Researcher: The target is the transglycosylase SLT domain-containing protein from Enterobacterales: MGSYYPVNRDDAVRKVREYVSVSALTDIGITQINWRWNGSNYVSDPAELLDVDKNIEVSAKVLCRAIELSPNDIAQAIGNYHTPNPALKNKAKEYGESVLLIWKRLKENEQ

The starting minibinder is: RIRRLLRKYLRGEELSEDEFFELAFDIIITFGYRRQVRRVLRALAEGGDPEEAAERLRALRRARRRLKRAVREMFQ

The predicted pose of the binder on its target:
Amino acid sequence: MGSYYPVNRDDAVRKVREYVSVSALTDIGITQINWRWNGSNYVSDPAELLDVDKNIEVSAKVLCRAIELSPNDIAQAIGNYHTPNPALKNKAKEYGESVLLIWKRLKENEQ
Amino acid sequence: RIRRLLRKYLRGEELSEDEFFELAFDIIITFGYRRQVRRVLRALAEGGDPEEAAERLRALRRARRRLKRAVREMFQ
């Protein structure tokens, strides 16, 4: 379930396929794309998301969709990106609200 | 620019569709980046290789910039 940053490409491909076979909720690549809810909508092979260019392309599409789903609620948009499972929409918003509080404190401390 | 948009949102003022989108994606990208940086630093503190950690931090910084650019290009 955790993040994986591979040492070499062949090992990374094998490990990512293994992790996805055990849990579709595996987060993949440089931007940590969730396979079940996000990555599988854009690529057929999860190993494609190990490529930095592809990972960023897919992540941008995922991010734009999350924001479009909640056009006037930033907390919900943040939560939708983090927790894309629609059954957990309320938990996602709680997460987004906590992120906004943390982000506000970080910006205040950047003086 | 982002601080002004955040203050506007927190005061309850309406944001245009473009303003809302800009604020939301900056927060999401920045928070995701900071979370991944914390994971690298935690691994380093637990005995990880400092040179590997430095390389990963550089890669994360580059990925954050590229993601911001890609999203902005989709909404030009």

Modeller: All structures and binding outcomes here are computed predictions, and none comes from an assay.

Researcher: The first design makes L10E in binder helix 1 and R39P in helix 2. The starting binder has no reliable placement, so neither old residue has assignable contacts. Which way does binding move?

Modeller: Upward; predicted binding improves, and this becomes the working design. Glu10 forms a salt bridge with target Lys104, while Pro39 finds no lasting partner. The charge pair plausibly helps position the binder, though the replacements arrive together.

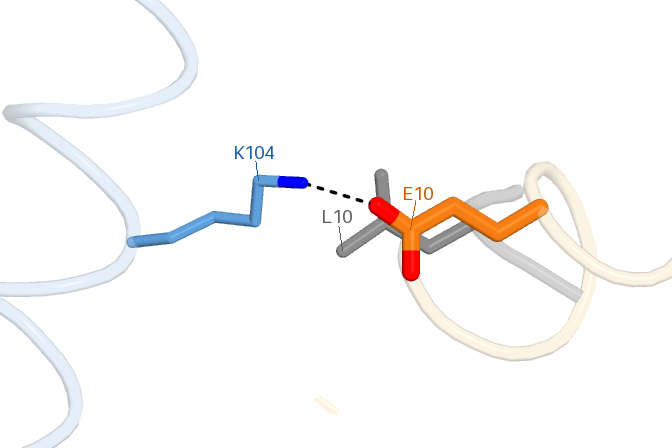
L10E beside target Lys104, with the old side chain gray, the new one orange and target residues blue. Only one of the repeated predictions is pictured each time, with dashes for its possible hydrogen bonds; some don't hold up in repeat predictions, and the text doesn't count them.

Researcher: In helix 2, Phe31 rests against target Val99, Ile102, Trp103 and Leu106. Does F31I gain or lose affinity?

Modeller: It gains predicted affinity and is carried forward. Ile31 keeps those contacts except Leu106. A compact, branched side chain probably fits this hydrophobic patch better than a ring.

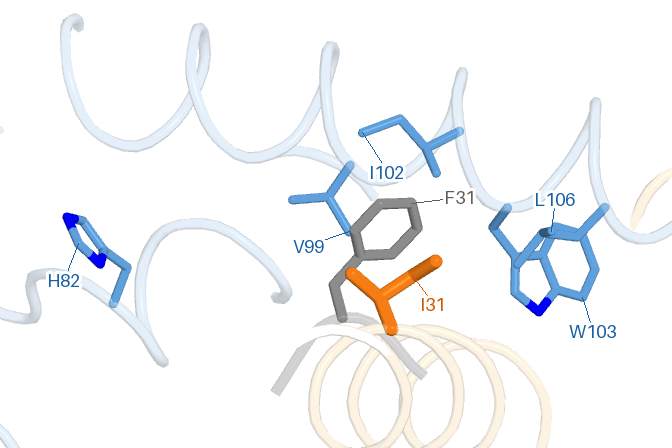
F31I with target Val99, Ile102, Trp103 and Leu106.

Researcher: Binder Leu23 touches target Ile74 and Trp103, while Gly32, also in helix 2, has no regular partner. L23W with G32S: keep, cut or indifferent?

Modeller: Keep both; modelled binding improves. Trp23 retains those neighbours and reaches target Leu100, and Ser32 grazes target Tyr81. The larger ring may bury more hydrophobic surface, but contacts also change elsewhere, and neither replacement can take sole credit.

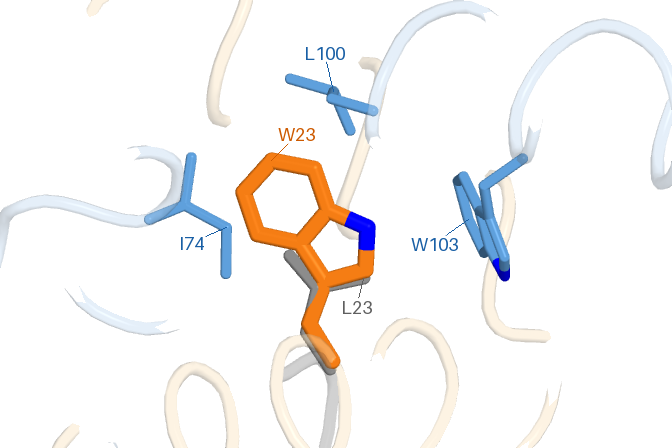
L23W with target Ile74, Leu100 and Trp103.

Researcher: Binder Phe25 lies against target Leu63, and Phe75 in helix 3 makes no stable contact. How does F25M with F75L rank against the working design?

Modeller: The variant is predicted to bind more strongly and takes its place. Met25 still meets target Leu63 and Leu75 stays unengaged, so the contacts do not explain the gain.

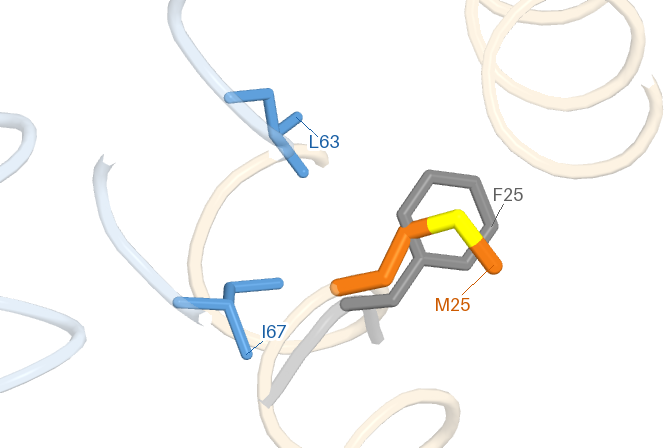
F25M with target Leu63 and Ile67.

Researcher: Binder Glu10 pairs with target Lys104. Briefly, what does E10S do to binding?

Modeller: It impairs predicted binding severely, so Glu10 stays. Ser10 has no lasting contact, and binder Arg3, Leu6 and Tyr9 lose interactions too. This suggests that the salt bridge, which short, neutral serine cannot make, anchors helix 1.

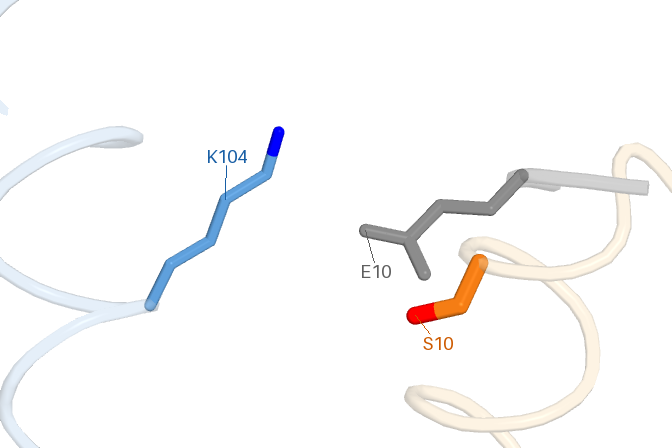
E10S with target Lys104.

Researcher: Gln36 in helix 2 just brushes target loop residues Ile30 and Thr31. In which direction does Q36Y move binding?

Modeller: Sharply downward in the prediction, so it is dropped. Tyr36 settles against target Tyr5 and Ile30, but binder Ala24 and Ile28 lose target Ile67, and Ile28 also loses Ile78. The bulky ring may win its contacts by disturbing how helix 2 sits.

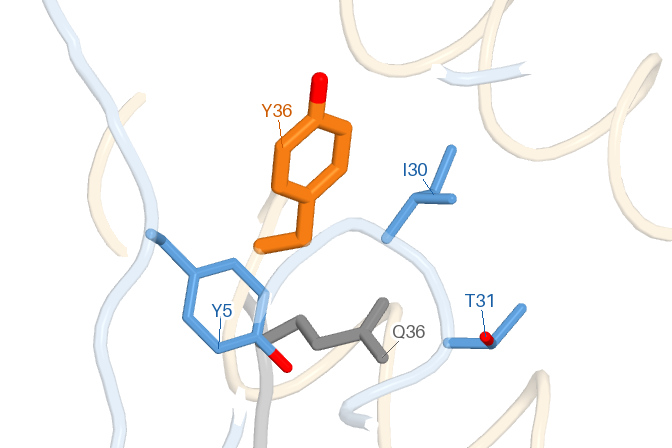
Q36Y with target Tyr5, Ile30 and Thr31.

Researcher: Binder Ala24 touches target Ile67, while binder Asp26 has a hydrogen bond to Trp103 and a salt bridge to Lys107. Does A24M with D26Y gain or lose affinity?

Modeller: It loses a great deal of predicted affinity and is discarded. The binder can no longer be placed reliably. Methionine may crowd the interface, and tyrosine gives up the negative charge; either could be responsible.

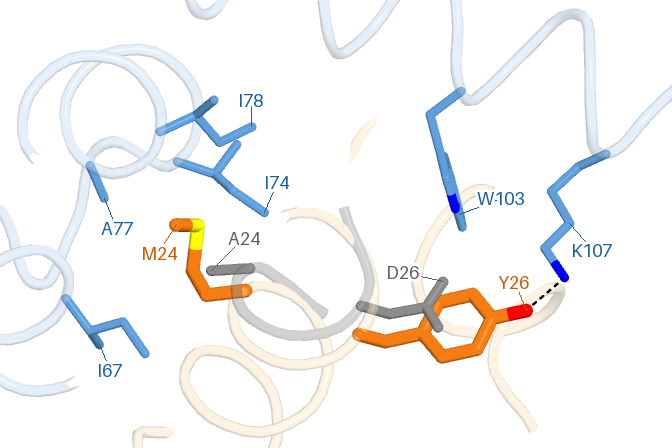
A24M and D26Y with target Ile67, Trp103 and Lys107.

Researcher: Binder Ile27 nestles among target Ile74, Ile78 and Trp103, and Leu67 in helix 3 meets target Ser59 and Ala60. What is your call on I27A with L67K?

Modeller: Cut; computed binding is far worse, and no dependable binding arrangement remains. Alanine probably leaves a hydrophobic gap, while lysine may bury a charge. Their effects cannot be separated here.

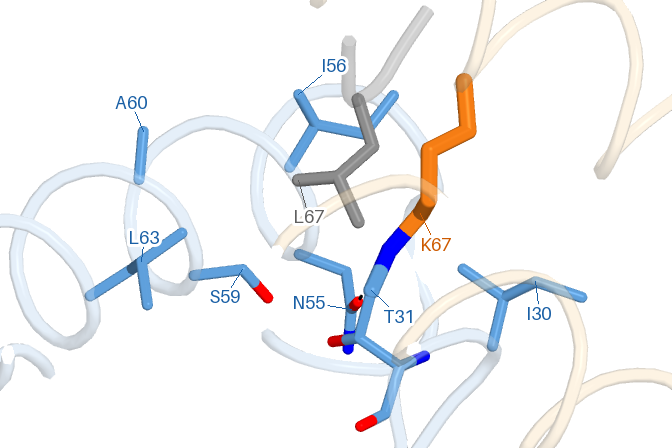
L67K with target Ile56, Ser59, Ala60 and Leu63.

Researcher: Binder Pro39 has no stable partner, and Leu67 still meets target Ser59 and Ala60. Which binds more strongly, the working design or P39R with L67A?

Modeller: The variant appears stronger in the prediction, and both replacements are kept. The binder shifts: restored Arg39 hydrogen-bonds to target Gln32, Ala67 sits against target Ile30 and Ile56, and binder Phe21 trades target Ile67 for Ala60 and Leu63. A smaller residue at 67 may permit this seating, though it does not change alone.

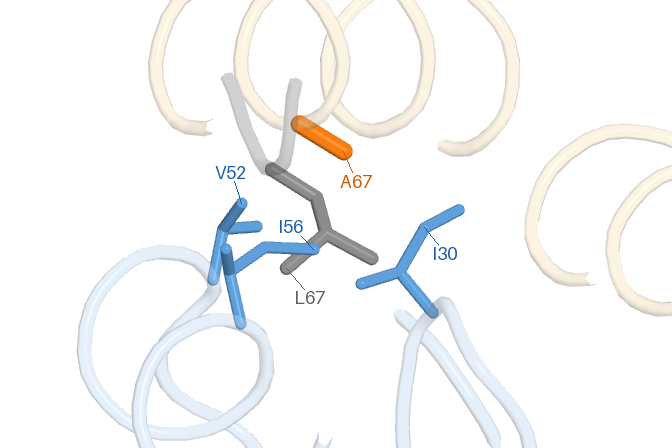
L67A with target Ile30, Val52 and Ile56, the old binder overlaid on the new pose.

Researcher: Arg3 in helix 1 touches target Lys107 and Gln111, and Arg56 in helix 3 lies near target Lys15. In brief, how do R3T and R56E affect binding?

Modeller: They improve modelled binding and join the working design. Thr3 keeps target Lys107, which binder Ile2 now touches too, while Glu56 has no persistent contact. Removing positive charge near target lysines plausibly eases repulsion.

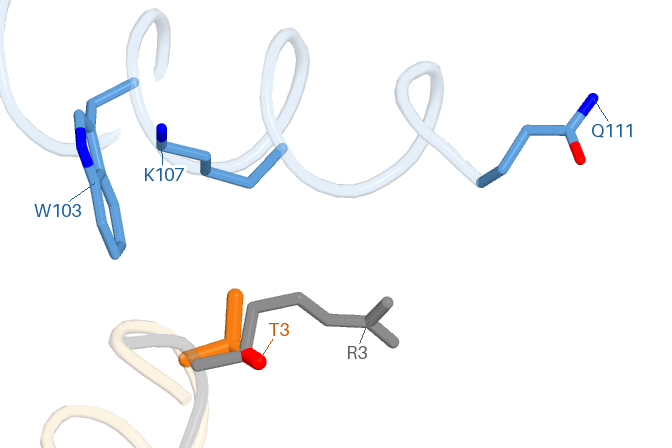
R3T with target Trp103, Lys107 and Gln111.

Researcher: Binder Ile27 contacts target Ile74, Ile78 and Trp103, and Gln36 now hydrogen-bonds to target Gln32 and the Ile30 backbone. Which way does I27S with Q36R take binding?

Modeller: Steeply downward, as computed, so neither stays. Ser27 retains only target Trp103, and Arg36 merely skims the target loop. Lost hydrophobic burial and lost hydrogen bonds could both contribute.

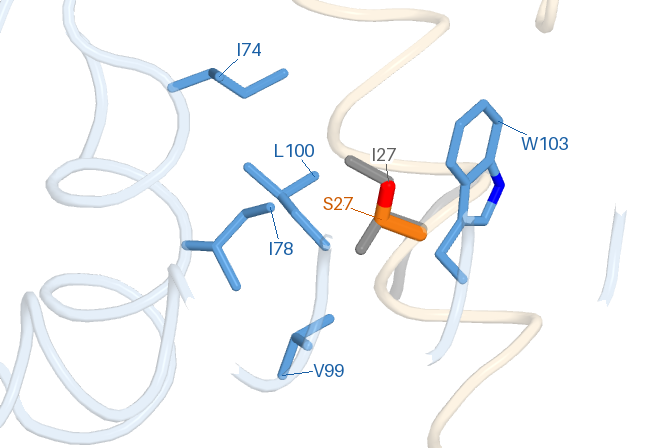
I27S with target Ile74, Ile78 and Trp103.

Researcher: Binder Ala24 now touches target Leu63, and Ile28 fits among target Thr31, Leu63, Ile78 and Tyr81. Is affinity gained or lost with A24R and I28D?

Modeller: Expected affinity falls heavily, and the pair is rejected. No trustworthy placement emerges. Both replacements put charges against largely nonpolar surface, where shedding water is probably too costly.

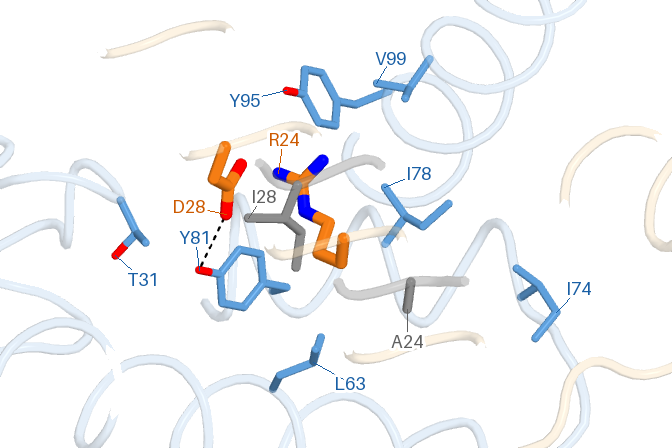
I28D and A24R with target Thr31, Leu63, Ile78 and Tyr81.

Researcher: In helix 3, Leu60 grazes target Ile30, and Ala67 contacts target Ile30 and Ile56. Keep, cut or indifferent on L60V with A67I?

Modeller: Cut; predicted binding worsens. Val60 reaches target Tyr5 and binder Ile67 keeps alanine's partners, but binder Ser32 loses its hold on target Thr31 and Gln32, bonding to the Ile30 backbone instead. Added bulk at 67 may disturb the fit along that loop.

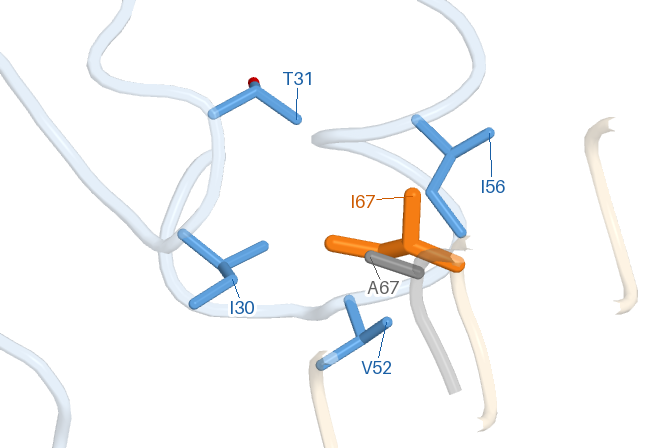
A67I with target Ile30, Thr31, Val52 and Ile56.

Researcher: Binder Ala63 and Ala67 both touch target Ile30, with Ala67 also against Ile56. Rank A63M with A67M against the working design.

Modeller: The working design is predicted to bind more strongly and stays. Met63 meets target Val52 instead, Met67 keeps the same neighbours, and binder Ser32 again loses target Thr31. The longer side chains may keep helix 3 from sitting close.

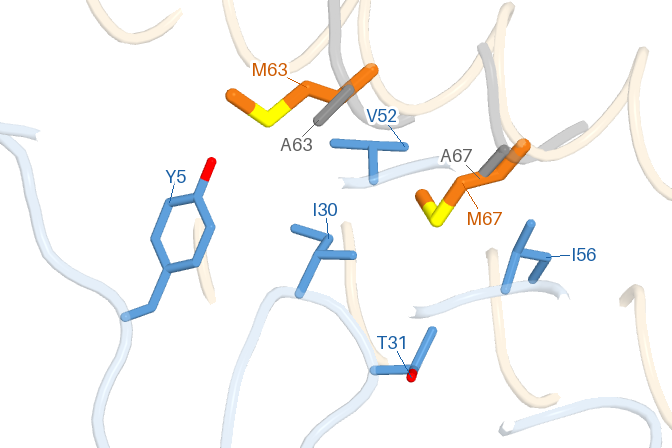
A67M and A63M with target Ile30, Val52 and Ile56.

Researcher: Binder Ser32 lies against target Thr31 and Gln32, hydrogen-bonding to the Thr31 backbone. Briefly, S32N and binding?

Modeller: Essentially no predicted effect, so serine remains. Asn32 makes the same contacts, suggesting that either small polar side chain can serve this loop.

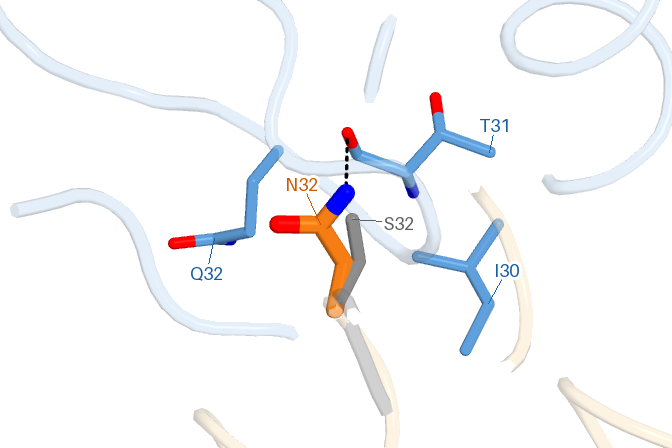
S32N with target Ile30, Thr31 and Gln32.

Researcher: Leu6 in helix 1 touches target Trp103 and Lys104, and Ala70 in helix 3 touches target Ile56. Does L6Q with A70V move binding up or down?

Modeller: Computed binding shows no clear change, and the working design stands. Gln6 and Val70 keep their predecessors' partners, so these positions seem to have some latitude.

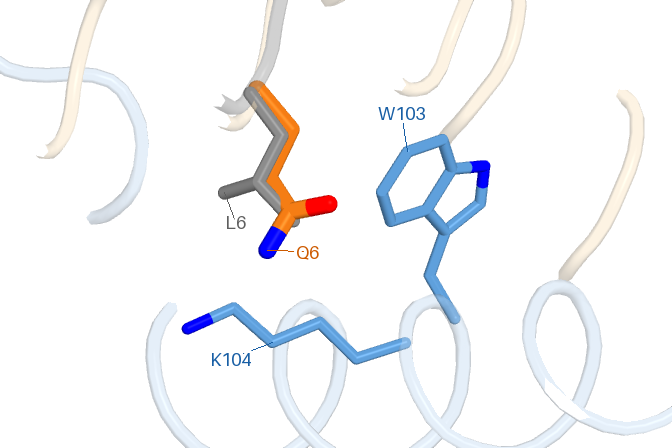
L6Q with target Trp103 and Lys104.

Researcher: Binder Trp23 now contacts target Ile74 and Trp103, and Ala67 contacts target Ile30 and Ile56. Does reverting both, W23L with A67L, gain or lose affinity?

Modeller: It loses predicted affinity and is set aside. Both leucines keep those partners, and Leu67 adds target Thr31. However, binder Ile28 loses Thr31, and binder Arg39 loses its bond to target Gln32. Less burial at 23 or crowding at 67 could explain the decline.

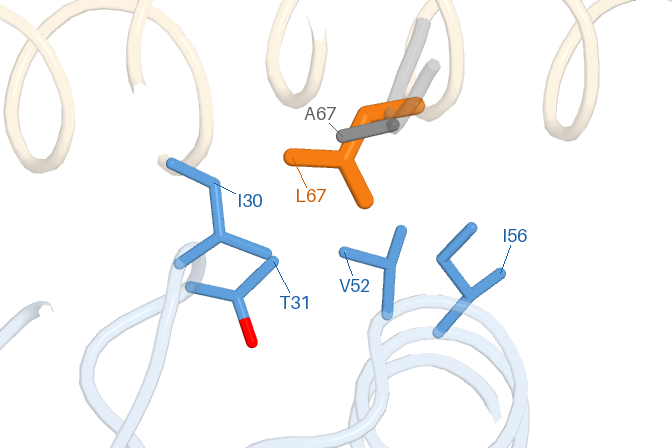
A67L with target Ile30, Thr31, Val52 and Ile56.

Researcher: Binder Glu10 pairs with target Lys104, and Gln36 bonds to target Ile30 and Gln32. Your call on E10T with Q36I?

Modeller: Cut; modelled binding is much worse. Thr10 has no regular partner, and Ile36 leans on target Tyr4 and Gln32 without hydrogen bonds. Given E10S, the missing salt bridge could suffice, though the lost loop bonds may add to it.

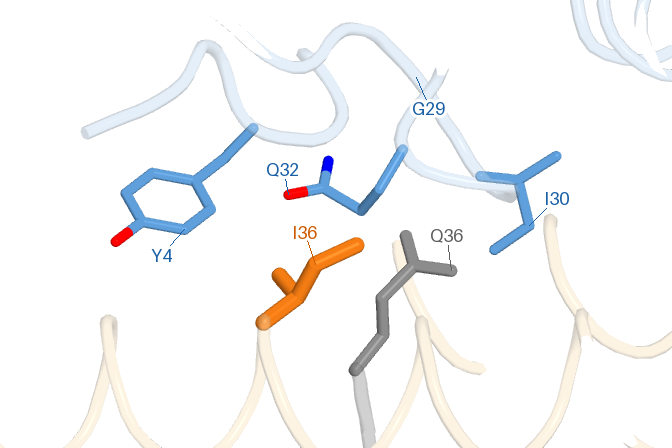
Q36I with target Tyr4, Ile30 and Gln32.

Researcher: Binder Arg39 touches target Met1 and hydrogen-bonds to Gln32. Which is stronger, R39M or the working design?

Modeller: Neither; their predicted binding looks equivalent, and arginine stays. Met39 touches target Ser3 instead. Arginine's hydrogen bond therefore seems dispensable, and the earlier gain from P39R with L67A may owe more to alanine or to removing a proline from the helix.

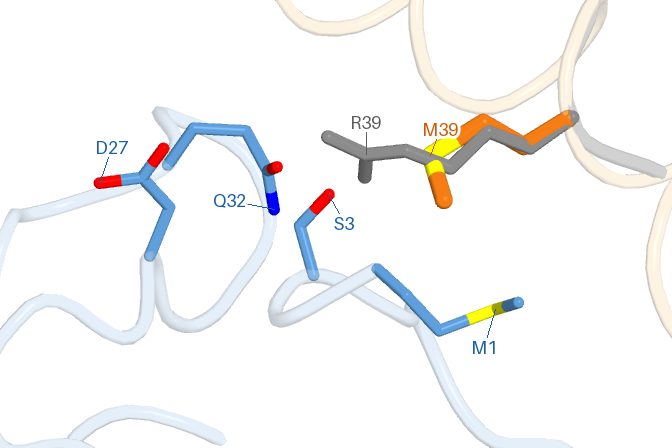
R39M with target Met1, Ser3, Asp27 and Gln32.

Researcher: Which design is best overall?

Modeller: The one completed by R3T and R56E, which also carries L10E, L23W, F25M, F31I, G32S, L67A and F75L. It is predicted to bind far better than the start, with a confidently modelled interface.

Its sequence is: RITRLLRKYERGEELSEDEFFEWAMDIIITISYRRQVRRVLRALAEGGDPEEAAEELRALRRARRRAKRAVREMLQ

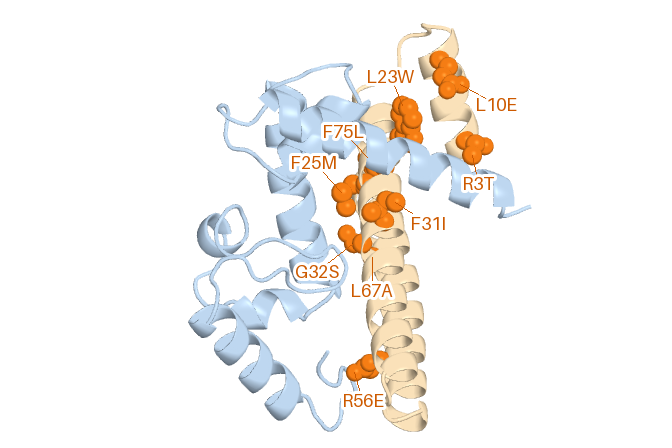
The final complex, with the target pale blue, the binder pale orange and side chains that differ from the start as orange spheres.

Researcher: What does this target want from a binder?

Modeller: The predictions favor a hydrophobic face on helix 2. Binder Phe20, Phe21, Trp23, Ile27 and Ile28 cover the target surface around Leu63, Ile74, Ile78 and Trp103, with a small alanine at 24 and isoleucine in preference to phenylalanine at 31.

Around that core, they favor acidic residues facing the target's lysines: Glu10 for Lys104 and, less certainly, Asp26 for Lys107. The target loop from Ile30 to Gln32 suits hydrogen-bonding partners, serine or asparagine at binder position 32 and glutamine at 36. Helix 3 appears to fit best with alanine at 63 and 67, though that evidence comes from paired replacements. Binder positions 6, 39 and 70 look more tolerant.

The predictions argue against losing the acid at 10 or putting a bulky ring at 36. Judging from paired replacements, they also disfavor shrinking Ile27, enlarging Ala67, placing arginines near target lysines and burying charges in the hydrophobic face.